# Reading a Charged, Aromatic Patch: An Antibody Fv Against SH3BGRL3

The surface we wanted to hold was an awkward mixture. Tyrosines and greasy side chains offered packing, but acids and bases sat among them, so a binder had to bury rings while placing each charge beside its opposite. The target was SH3 domain-binding glutamic acid-rich-like protein 3 from Otophysi, and the binder was an antibody Fv.

Target sequence: MPIIIYMSSASGSKEIKKQQEAIFRFLDAKHIRYYAKDITLHSFLKAEMREKVGNPSALPPQVFNGSQYCGDYEAFSDAMERRMPLSFFKMDS

Starting design, VH and VL: VH: EVQLVESGGGLVQPGGSLRLSCATSGFTLSSNMMSWVRQPPGKALEWLGFIARSSRGSTTEYSASVKGRFSISRDNSQSILYLQMNTLRAEDSATYYCARFDDDPMSFEYWGQGTSVTVSS VL: DIVMTQSPSSLAVSAGEKVTMSCKSSQSRLLGPNVEIPLAWYQQKPGQSPKLLIYWEEKRESGVPDRFTGSGSGTDFTLTINGVQAEDLAVYYCKQYDYSHTFGGGTKLELK

Co-folded model of the target and the binder:
């Protein structure tokens, strides 16, 4: 069950960059492996992200555990405030 | 049961053209990303390109070695994937496989048995 | 351009021995210490099409015996066969997925 993150390496938005960095820093600090899908590399990756999220206007970052949708930055931030970040990643054991 | 069966291989002269077919069954072709992969005799596997799902615009991408000469298409009503090969060269001689890509496992889980292409004068 | 380098190109071992083969990626674009580029191993027996063996660096495909173990991360990956059997005679290919697919040159396994 891999963690997969749709992200943009060429985003002009400081907000999106900060949001992506926050999620990456958390995963790195917890030594959790993940795969990054950079939607700037192909238009089909942006379309894939939006289809899997079910929102044609979805923006990165978008987080999955395998095929399970975990959420966007707002959902991650909320889980952090509730001290339940592993629940956001669907990693409860 | 997922099945992929390639056909249309054979002997062709340099500069010629050939269209390979991959008959698919056990899944909806229009809902899946498909690739072609080749293997020259006694050599390594080489990915050639993909066609994306219809919901993602059926966009195609190709390896540098075949871009401009090969094209991937499909007939969703007949469940057939195609590889059109133009301007063939001796180095295009190989066994050609069709394969289905899935996000789980981000790999090719399903392969056909292959069809042989020989480009020779 | 990713280059996947497999070593050795071939090896011969006795049945029951442990076999280890290497796959190295030229990819150096990592976002952090735990980000990966998906790596898979394929087995191709003589006269057959390739068969997915290991994906996500270490996960066995359904029906693959537990004597097959994938390991490694980043740019260095290993396939191990713990107790080689006659049916394991094949060429083994690693492959990375980064929008395109890049296969290694293969490692041919032979039994003495």
């Amino acid at each position: 069950m891999p963690i997969i993150i749709y992200m943009s390496s060429a985003s002009g938005s400081k907000e999106i960059k900060k949001q992506q960095e926050a999620i990456f820093r958390f995963l790195d600090a917890k030594h959790i492996r993940y795969y990054a899908k950079d939607i700037t590399l192909h238009s089909f990756l942006k379309a894939e992200m939006r289809e899997k999220v079910g929102n044609p206007s979805a923006l990165p970052p978008q987080v999955f555990n395998g095929s399970q949708y975990c959420g966007d930055y707002e959902a991650f931030s909320d889980a952090m405030e509730r001290r339940m970040p592993l629940s956001f990643f669907k990693m409860d054991s | 049961e997922v099945q992929l069966v390639e056909s249309g291989g054979g002997l062709v002269q340099p500069g010629g053209s050939l269209r390979l077919s991959c008959a698919t069954s056990g899944f909806t072709l229009s809902s899946n990303m498909m690739s072609w992969v080749r293997q020259p005799p006694g050599k390594a596997l080489e990915w050639l390109g993909f066609i994306a799902r219809s919901s993602r615009g059926s966009t195609t991408e190709y390896s540098a070695s075949v871009k401009g000469r090969f094209s991937i298409s499909r007939d969703n009503s007949q469940s057939i994937l195609y590889l059109q090969m133009n301007t063939l060269r001796a180095e295009d001689s190989a066994t050609y496989y069709c394969a289905r890509f899935d996000d789980d496992p981000m790999s090719f889980e399903y392969w056909g048995q292959g069809t042989s292409v020989t480009v020779s004068s | 351009d990713i280059v996947m380098t497999q070593s050795p190109s071939s090896l011969a071992v006795s049945a029951g021995e442990k076999v280890t083969m290497s796959c190295k990626s030229s990819q150096s674009r990592l976002l952090g210490p735990n980000v990966e580029i998906p790596l898979a191993w394929y087995q191709q027996k003589p006269g057959q099409s390739p068969k997915l063996l290991i994906y996500w660096e270490e996960k066995r495909e359904s029906g693959v015996p537990d004597r097959f173990t994938g390991s490694g991360s980043g740019t260095d990956f290993t396939l191990t066969i713990n107790g080689v059997q006659a049916e394991d005679l094949a060429v083994y290919y690693c492959k990375q997925y980064d929008y395109s697919h890049t296969f290694g040159g293969g490692t041919k396994l032979e039994l003495k």

Every structure here was modelled and every effect on binding was predicted from those models; nothing was measured. Numbering runs sequentially along each chain.

On the target, a helix displayed F44, A47, E48, E51 and K52, and a neighboring strand displayed Y34, Y35 and K37, with R33 just before it. In the starting model, VH mostly covered the helix: M33 and F50 packed on F44, R56 paired with E48 and E51, and D103 paired with K37 and K52. VL covered the strand edge, where N34 and E36 paired with Y34 through their backbones and W56 lay on P2 and Y35.

## 1. VH M33V + VH S55Y

When we put M33V and S55Y into VH, in CDR-H1 and CDR-H2, predicted affinity for the target fell. M33 had packed on target F44, and S55 had hydrogen-bonded to target E51. Neither replacement could be placed reliably in the model. Valine is shorter than methionine, so it may have covered F44 less well, but the two substitutions were not separated. The starting design stayed the best design so far.

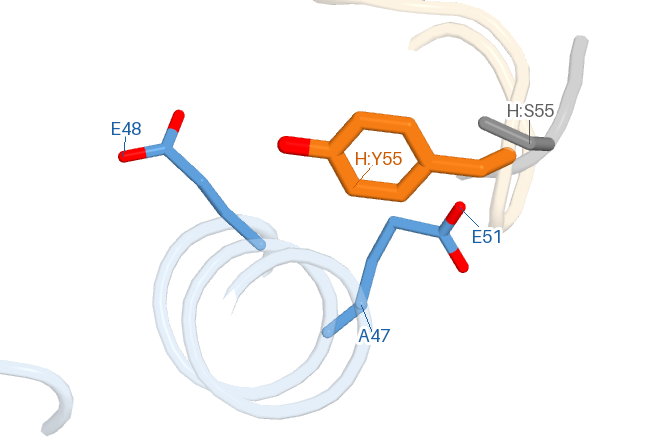
Close-up of VH S55Y, old side chain gray and new one orange, with target residues A47, E48 and E51 in blue. Throughout, dashed lines are the polar contacts of just the one model drawn; the text counts only contacts that most of the models share.

## 2. VL L31Y + VL Y99V

Against the best design so far, the variant with L31Y in CDR-L1 and Y99V in CDR-L3 won on predicted affinity. L31 had only grazed target M7 and A36; Y31 packed on both and hydrogen-bonded to D38. Y99 had bonded to the backbone of D38 and packed on L41, H42 and L45, whereas V99 packed on L41, H42 and F44. Tyrosine's mix of ring and hydroxyl probably suited its new place, though we could not divide the credit. Both substitutions were carried forward.

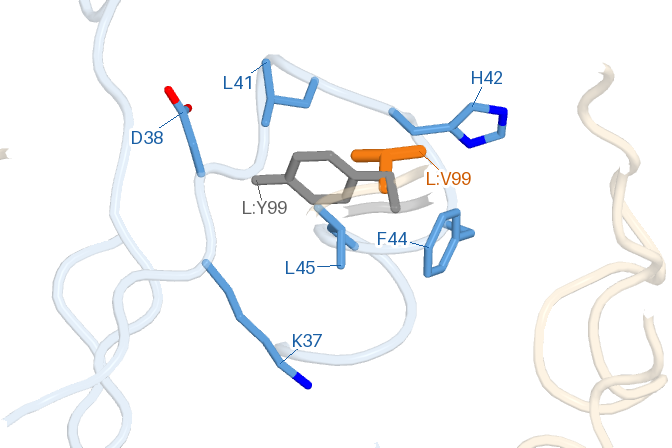
Close-up of VL Y99V with target residues K37, D38, L41, H42, F44 and L45.

## 3. VL Y31K + VL E36T

For this binder, Y31K plus E36T, both in CDR-L1, was predicted to help binding. The contacts did not make that obvious. K31 gave up the contacts of Y31 and merely brushed target Y34. T36 exchanged the salt bridge of E36 with R33 for a hydrogen bond, kept the backbone pairing with Y34, and packed on Y34 and Y35. Elsewhere, VH M106 gained packing on K37, while VL E57 lost its contacts with Y35. We had no clear explanation, but both substitutions were carried forward.

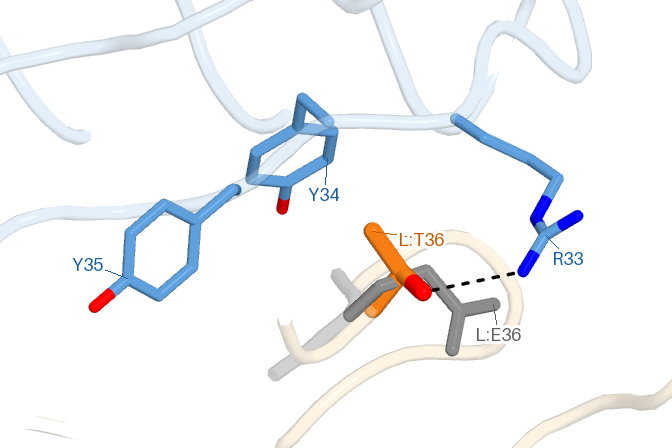
Close-up of VL E36T with target residues R33, Y34 and Y35.

## 4. VH R56K + VL D98G

VH R56K in CDR-H2 with VL D98G in CDR-L3, on the target: a probable impairment, and a large one. R56 had packed on target A47 and E48 and formed salt bridges with E48 and E51. D98 had hydrogen-bonded to Y35. The model placed neither new residue with confidence. Lysine kept the positive charge, but glycine has no side chain with which to replace the bond from D98, which may be part of the loss. The best design so far was unchanged.

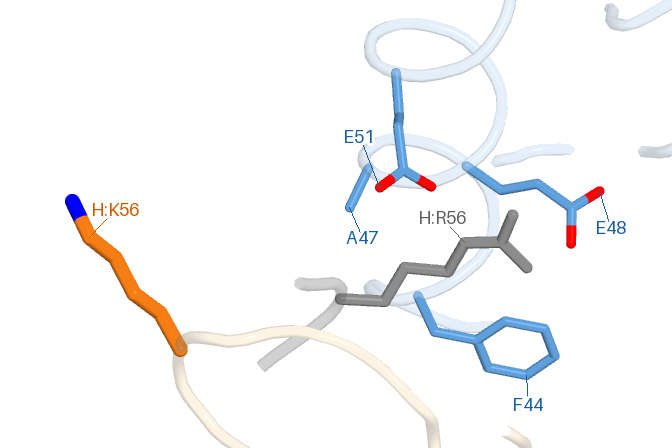
Close-up of VH R56K, laid onto the earlier design's pose, with target residues F44, A47, E48 and E51.

## 5. VH T59S + VL T36G

For the variant with T59S in CDR-H2 and T36G in CDR-L1, the predicted strength of binding shrank greatly. T59 had only skimmed target H42, S43 and F44, and S59 held no steady contact. G36 kept the backbone pairing with Y34 but lost the bond to R33 and the packing on Y34 and Y35, as expected without a side chain. The whole pose also shifted: VH D103 gained salt bridges with K37 and K52, while VH R56 lost its bridge to E48. Neither substitution was kept.

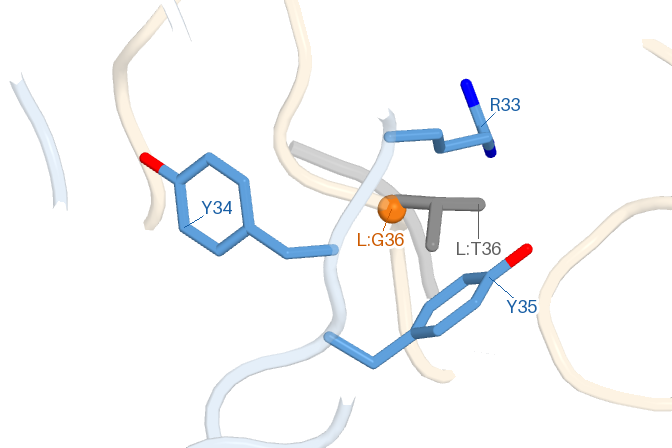
Close-up of VL T36G with target residues R33, Y34 and Y35.

## 6. VL K31M + VL D98W

Given K31M in CDR-L1 and D98W in CDR-L3, the variant was expected to fall far short of the best design so far in binding the target. Yet it had gained greasy contact: M31 packed on target M7 and F24, and W98 on L41. What disappeared was the hydrogen bond from D98 to Y35, along with the one from VL T36 to R33. Perhaps the added packing did not repay those lost polar contacts. The best design so far stood.

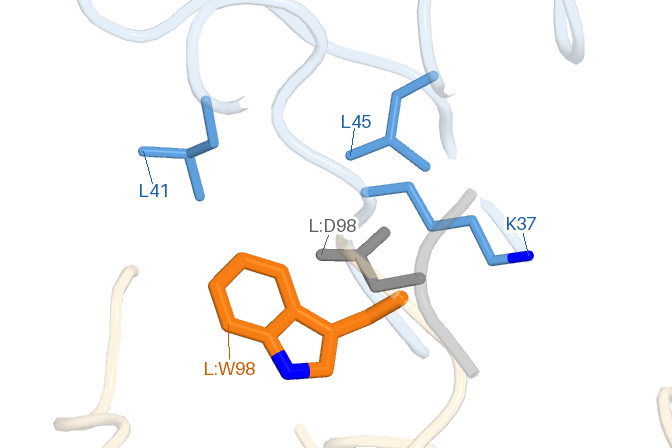
Close-up of VL D98W, with the old binder laid onto the new pose, and target residues K37, L41 and L45.

## 7. VH T59S + VH D103R

When we put T59S and D103R into VH, in CDR-H2 and CDR-H3, predicted affinity for the target fell sharply. In the best design so far, D103 sat near target E48, a like charge, so a switch to arginine might look sensible. But K37 and K52 were also close, and a positive side chain would probably be repelled by them. Neither new residue had a trustworthy placement, and neither was carried forward.

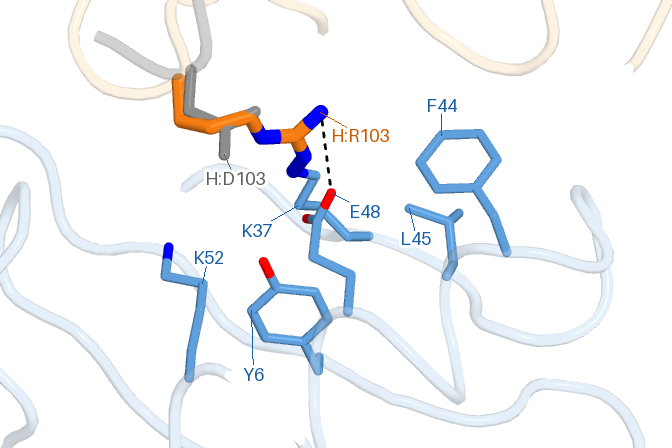
Close-up of VH D103R with target residues Y6, K37, F44, L45, E48 and K52.

## 8. VL P33Q + VL D98N

Against the best design so far, the variant with P33Q in CDR-L1 and D98N in CDR-L3 lost on predicted affinity. P33 had lightly touched target D28; Q33 found nothing steady. N98 only grazed L41, and the bond from D98 to Y35 was gone. Asparagine is close to aspartate in size but carries no charge, which may have mattered. VL N34 also lost its bond to the backbone of D28, so the damage was not confined to the changed positions. Neither substitution stayed.

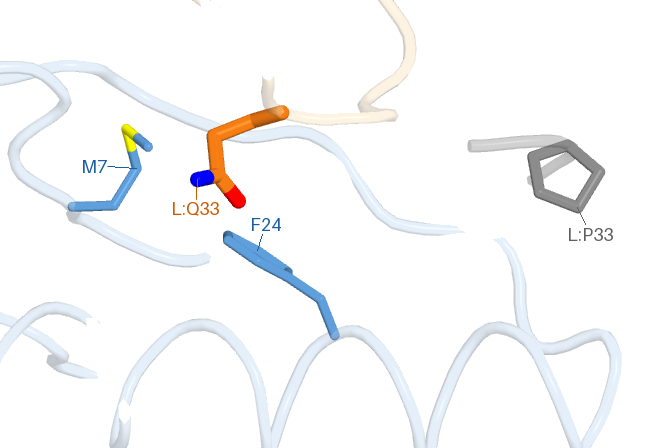
Close-up of VL P33Q, with the old binder laid onto the new pose, and target residues M7 and F24.

## 9. VL N34D + VL P38L

For this binder, N34D plus P38L, both in CDR-L1, was predicted to hinder binding severely. The side chain of N34 had bonded to the backbone of target D28, and the residue had packed on H31, I32 and Y34. P38 had packed on Y35. The new residues could not be placed confidently. Aspartate would bring a negative charge close to D28, itself negative, so repulsion is a fair suspicion. The best design so far remained in place.

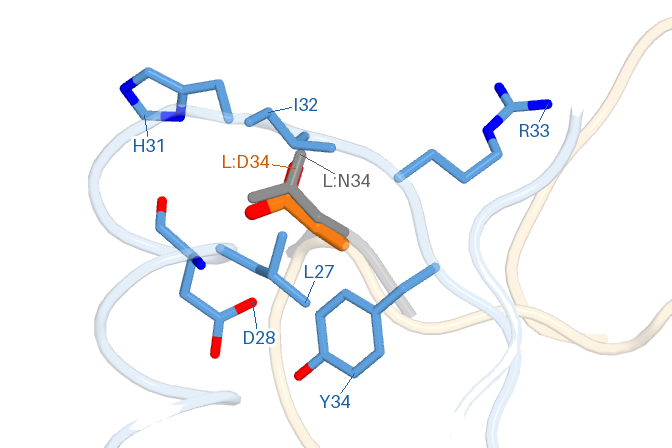
Close-up of VL N34D with target residues L27, D28, H31, I32, R33 and Y34.

## 10. VL W56M + VL V99Y

W56M in CDR-L2 with V99Y in CDR-L3, on the target: a probable impairment. W56 had packed on target P2, I4 and Y35; M56 kept P2 and Y35. Y99, a return to the starting residue, packed on L41 and H42 just as V99 had. VL E57 even gained a hydrogen bond to Y35, while VH M106 lost its packing on K37. Losing the aromatic ring at 56 may have hurt, but the contacts did not settle it. Neither substitution was kept.

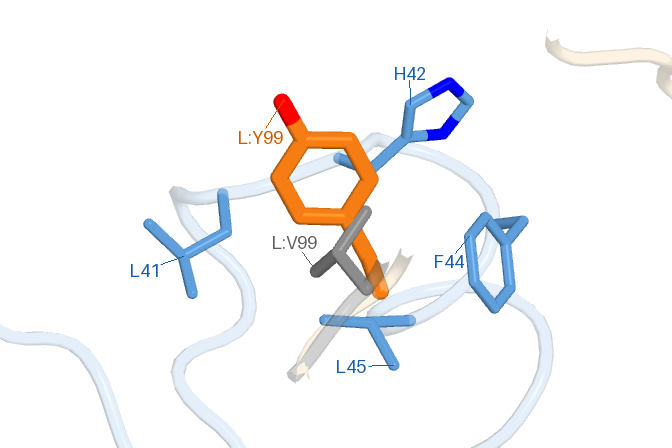
Close-up of VL V99Y with target residues L41, H42, F44 and L45.

## 11. VL I37V + VL W56H

For the variant with I37V in CDR-L1 and W56H in CDR-L2, the predicted strength of binding persisted, roughly level with the best design so far. V37 skimmed target Y35 as I37 had. H56 kept packing on P2 and Y35 but lost I4. VL E57 regained its contacts with Y35, while VL T36 lost its bond to R33. Histidine is smaller than tryptophan but still aromatic, which may be why the change was tolerated. With no gain, neither substitution was carried forward.

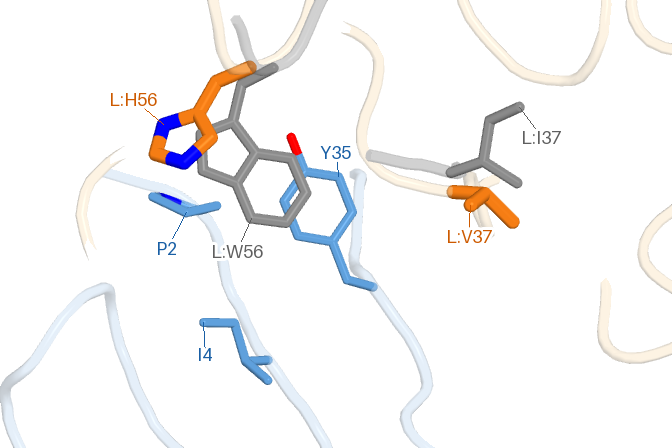
Close-up of VL W56H and VL I37V with target residues P2, I4 and Y35.

## 12. VL N34D + VL V99L

Given N34D in CDR-L1 and V99L in CDR-L3, the variant was expected to fall far short of the best design so far in binding the target. N34 had held the backbone of target D28, and V99 had packed on L41 and H42; the model gave neither replacement a reliable position. Negative charge near D28 was again a plausible culprit. Leucine, still greasy, could not be judged separately. Nothing changed in the best design so far.

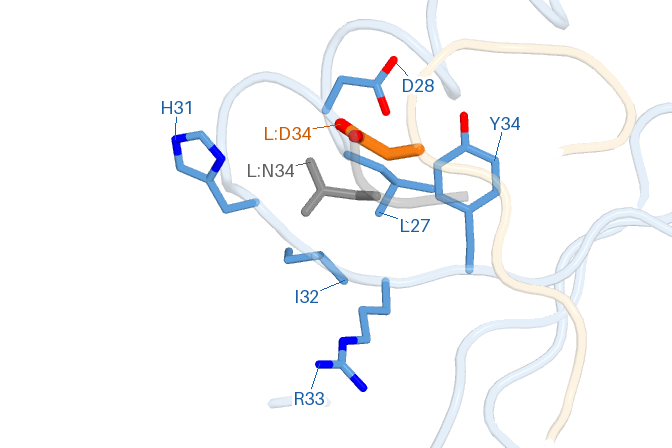
Close-up of VL N34D with target residues L27, D28, H31, I32, R33 and Y34.

## 13. VH A52K + VL P38L

When we put A52K into CDR-H2 and P38L into CDR-L1, predicted affinity for the target fell steeply. A52 had just brushed target F44, and P38 had packed on Y35. Both new side chains lacked a dependable pose. Lysine is long and charged, an unlikely fit for a spot beside a phenylalanine, though P38L could have done the harm instead. Both substitutions were dropped.

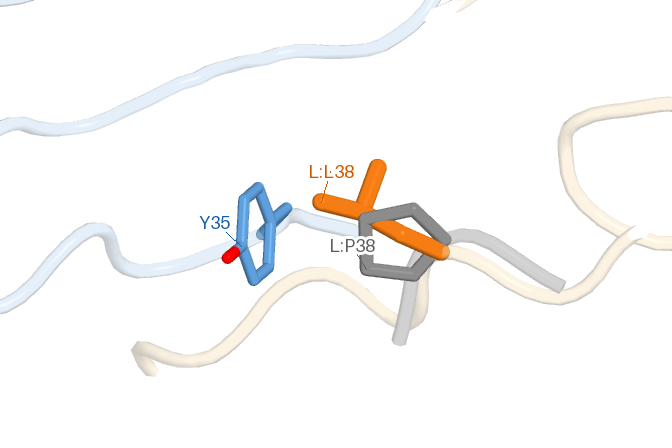
Close-up of VL P38L, laid onto the earlier design's pose, with target residue Y35.

## 14. VL K31Y + VL T36P

Against the best design so far, the variant with K31Y and T36P, both in CDR-L1, lost heavily on predicted affinity. K31 had little contact to lose, but T36 had bonded to target R33, paired with Y34 through its backbone, and packed on Y34 and Y35. Neither new residue was placed with confidence. Proline has a rigid backbone without the usual N–H, so it may have upset that pairing. The best design so far kept K31 and T36.

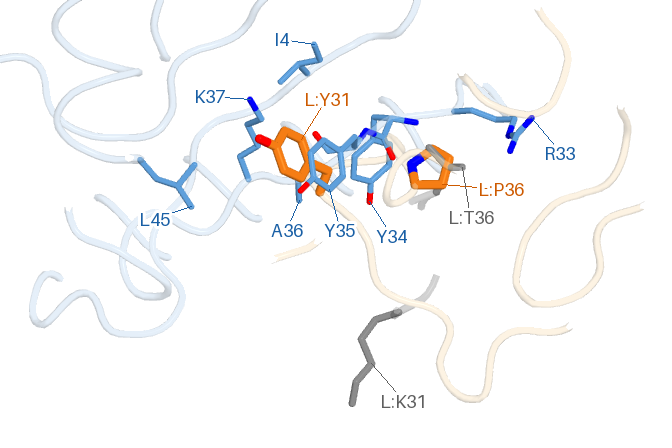
Close-up of VL T36P and VL K31Y, laid onto the earlier design's pose, with target residues I4, R33, Y34, Y35, A36, K37 and L45.

## 15. VH T59R + VL D98G

For this binder, T59R in CDR-H2 plus D98G in CDR-L3 was predicted to hinder binding badly. T59 had lain lightly against target H42, S43 and F44, and D98 had bonded to Y35. The model could not settle either replacement. Arginine is much larger than threonine and may not have fitted, while glycine again offered no side chain for Y35. Neither substitution was carried forward.

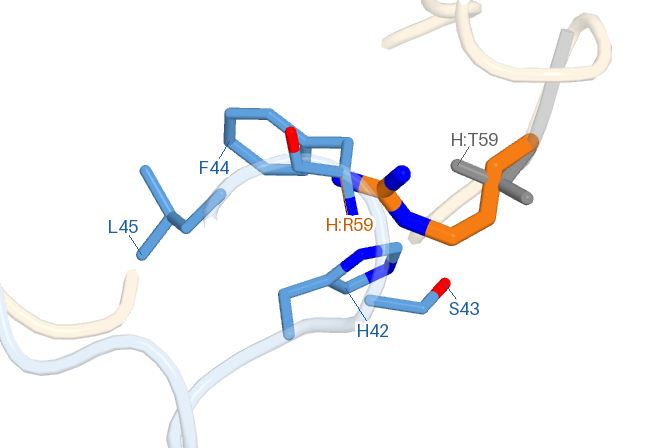
Close-up of VH T59R, laid onto the earlier design's pose, with target residues H42, S43, F44 and L45.

## 16. VH D103G + VL N34S

D103G in CDR-H3 with N34S in CDR-L1, on the target: a probable impairment. S34 did rather well on paper, bonding to target D28 through both side chain and backbone and keeping the backbone pairing with Y34, but it lost the packing on H31 and I32. G103 made no steady contact, and VH M106 came away from Y35 and K37. Removing a negative charge near K37 and K52 may have cost something. The best design so far held its place.

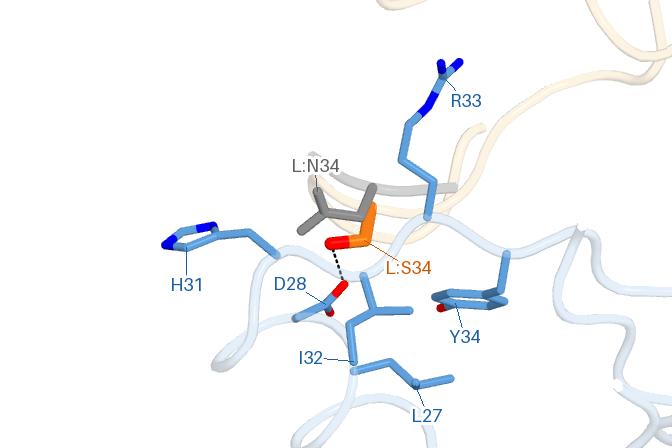
Close-up of VL N34S with target residues L27, D28, H31, I32, R33 and Y34.

## 17. VH R56Y + VL T36E

For the variant with R56Y in CDR-H2 and T36E in CDR-L1, the predicted strength of binding grew. R56 had formed salt bridges with target E48 and E51; Y56 instead packed on F44, A47, E48 and E51 and hydrogen-bonded to E51. E36, the starting residue restored, regained its salt bridge with R33 and kept the backbone pairing with Y34. Nearby, VH R53 now bridged E51, and VH D103 bridged K37 and K52. Opposite charges at 36 and R33 probably helped, but the two substitutions arrived together. Both were carried forward.

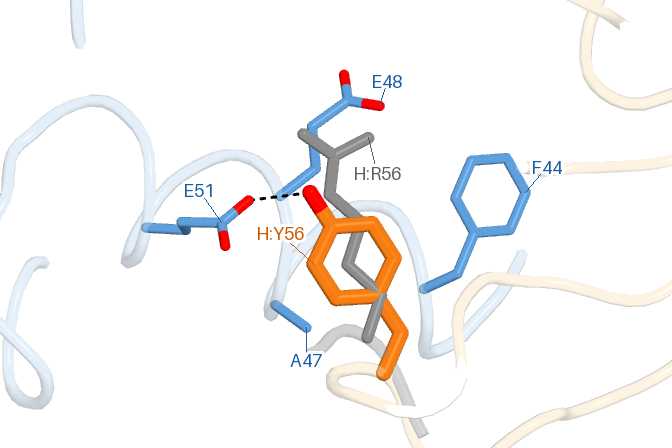
Close-up of VH R56Y with target residues F44, A47, E48 and E51.

## The final design

That variant ended as the best design overall, predicted to bind far better than the start. It differed from the start at three positions: R56Y in VH, and L31K and Y99V in VL.

Final design, VH and VL: VH: EVQLVESGGGLVQPGGSLRLSCATSGFTLSSNMMSWVRQPPGKALEWLGFIARSSYGSTTEYSASVKGRFSISRDNSQSILYLQMNTLRAEDSATYYCARFDDDPMSFEYWGQGTSVTVSS VL: DIVMTQSPSSLAVSAGEKVTMSCKSSQSRLKGPNVEIPLAWYQQKPGQSPKLLIYWEEKRESGVPDRFTGSGSGTDFTLTINGVQAEDLAVYYCKQYDVSHTFGGGTKLELK

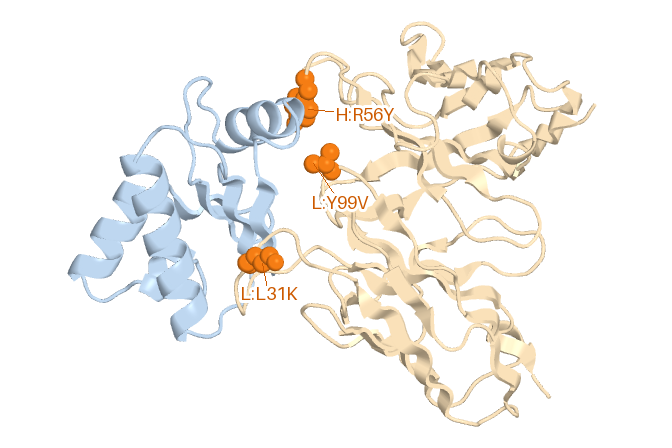
The whole final complex, target pale blue and binder pale orange, with side chains that differ from the start as orange spheres.

## What this target wants from a binder

The predictions favor a VH that lays greasy and aromatic side chains on the helix. M33 and F50 covered F44, and Y56 spanned F44 to E51. The arginine at 56 also worked, but its swap to lysine came with a large loss. They also favor a negative charge at VH 103, facing K37 and K52: arginine and glycine there both accompanied losses. Small T59 looks worth keeping, since serine and arginine both fared poorly, though always with a partner change.

On VL, the predictions favor N34 beside D28. Aspartate there went with large losses twice, and serine with a smaller one. Position 36 wants a side chain that can reach R33: glutamate and threonine both appeared in improved designs, while glycine and proline came with steep drops. P38 is best left alone on Y35, as leucine failed in both its pairings. An aromatic residue at 56 seems sensible, since histidine held level and methionine did not. Valine at 99 is favored over tyrosine or leucine, and D98 over glycine, tryptophan or asparagine, though D98 made no confident contact in the final model.

Most of these substitutions were tried in pairs, so each preference is a lead to test singly. The main things to avoid are negative charge near D28, positive charge near K37 and K52, and the loss of a side chain that meets R33.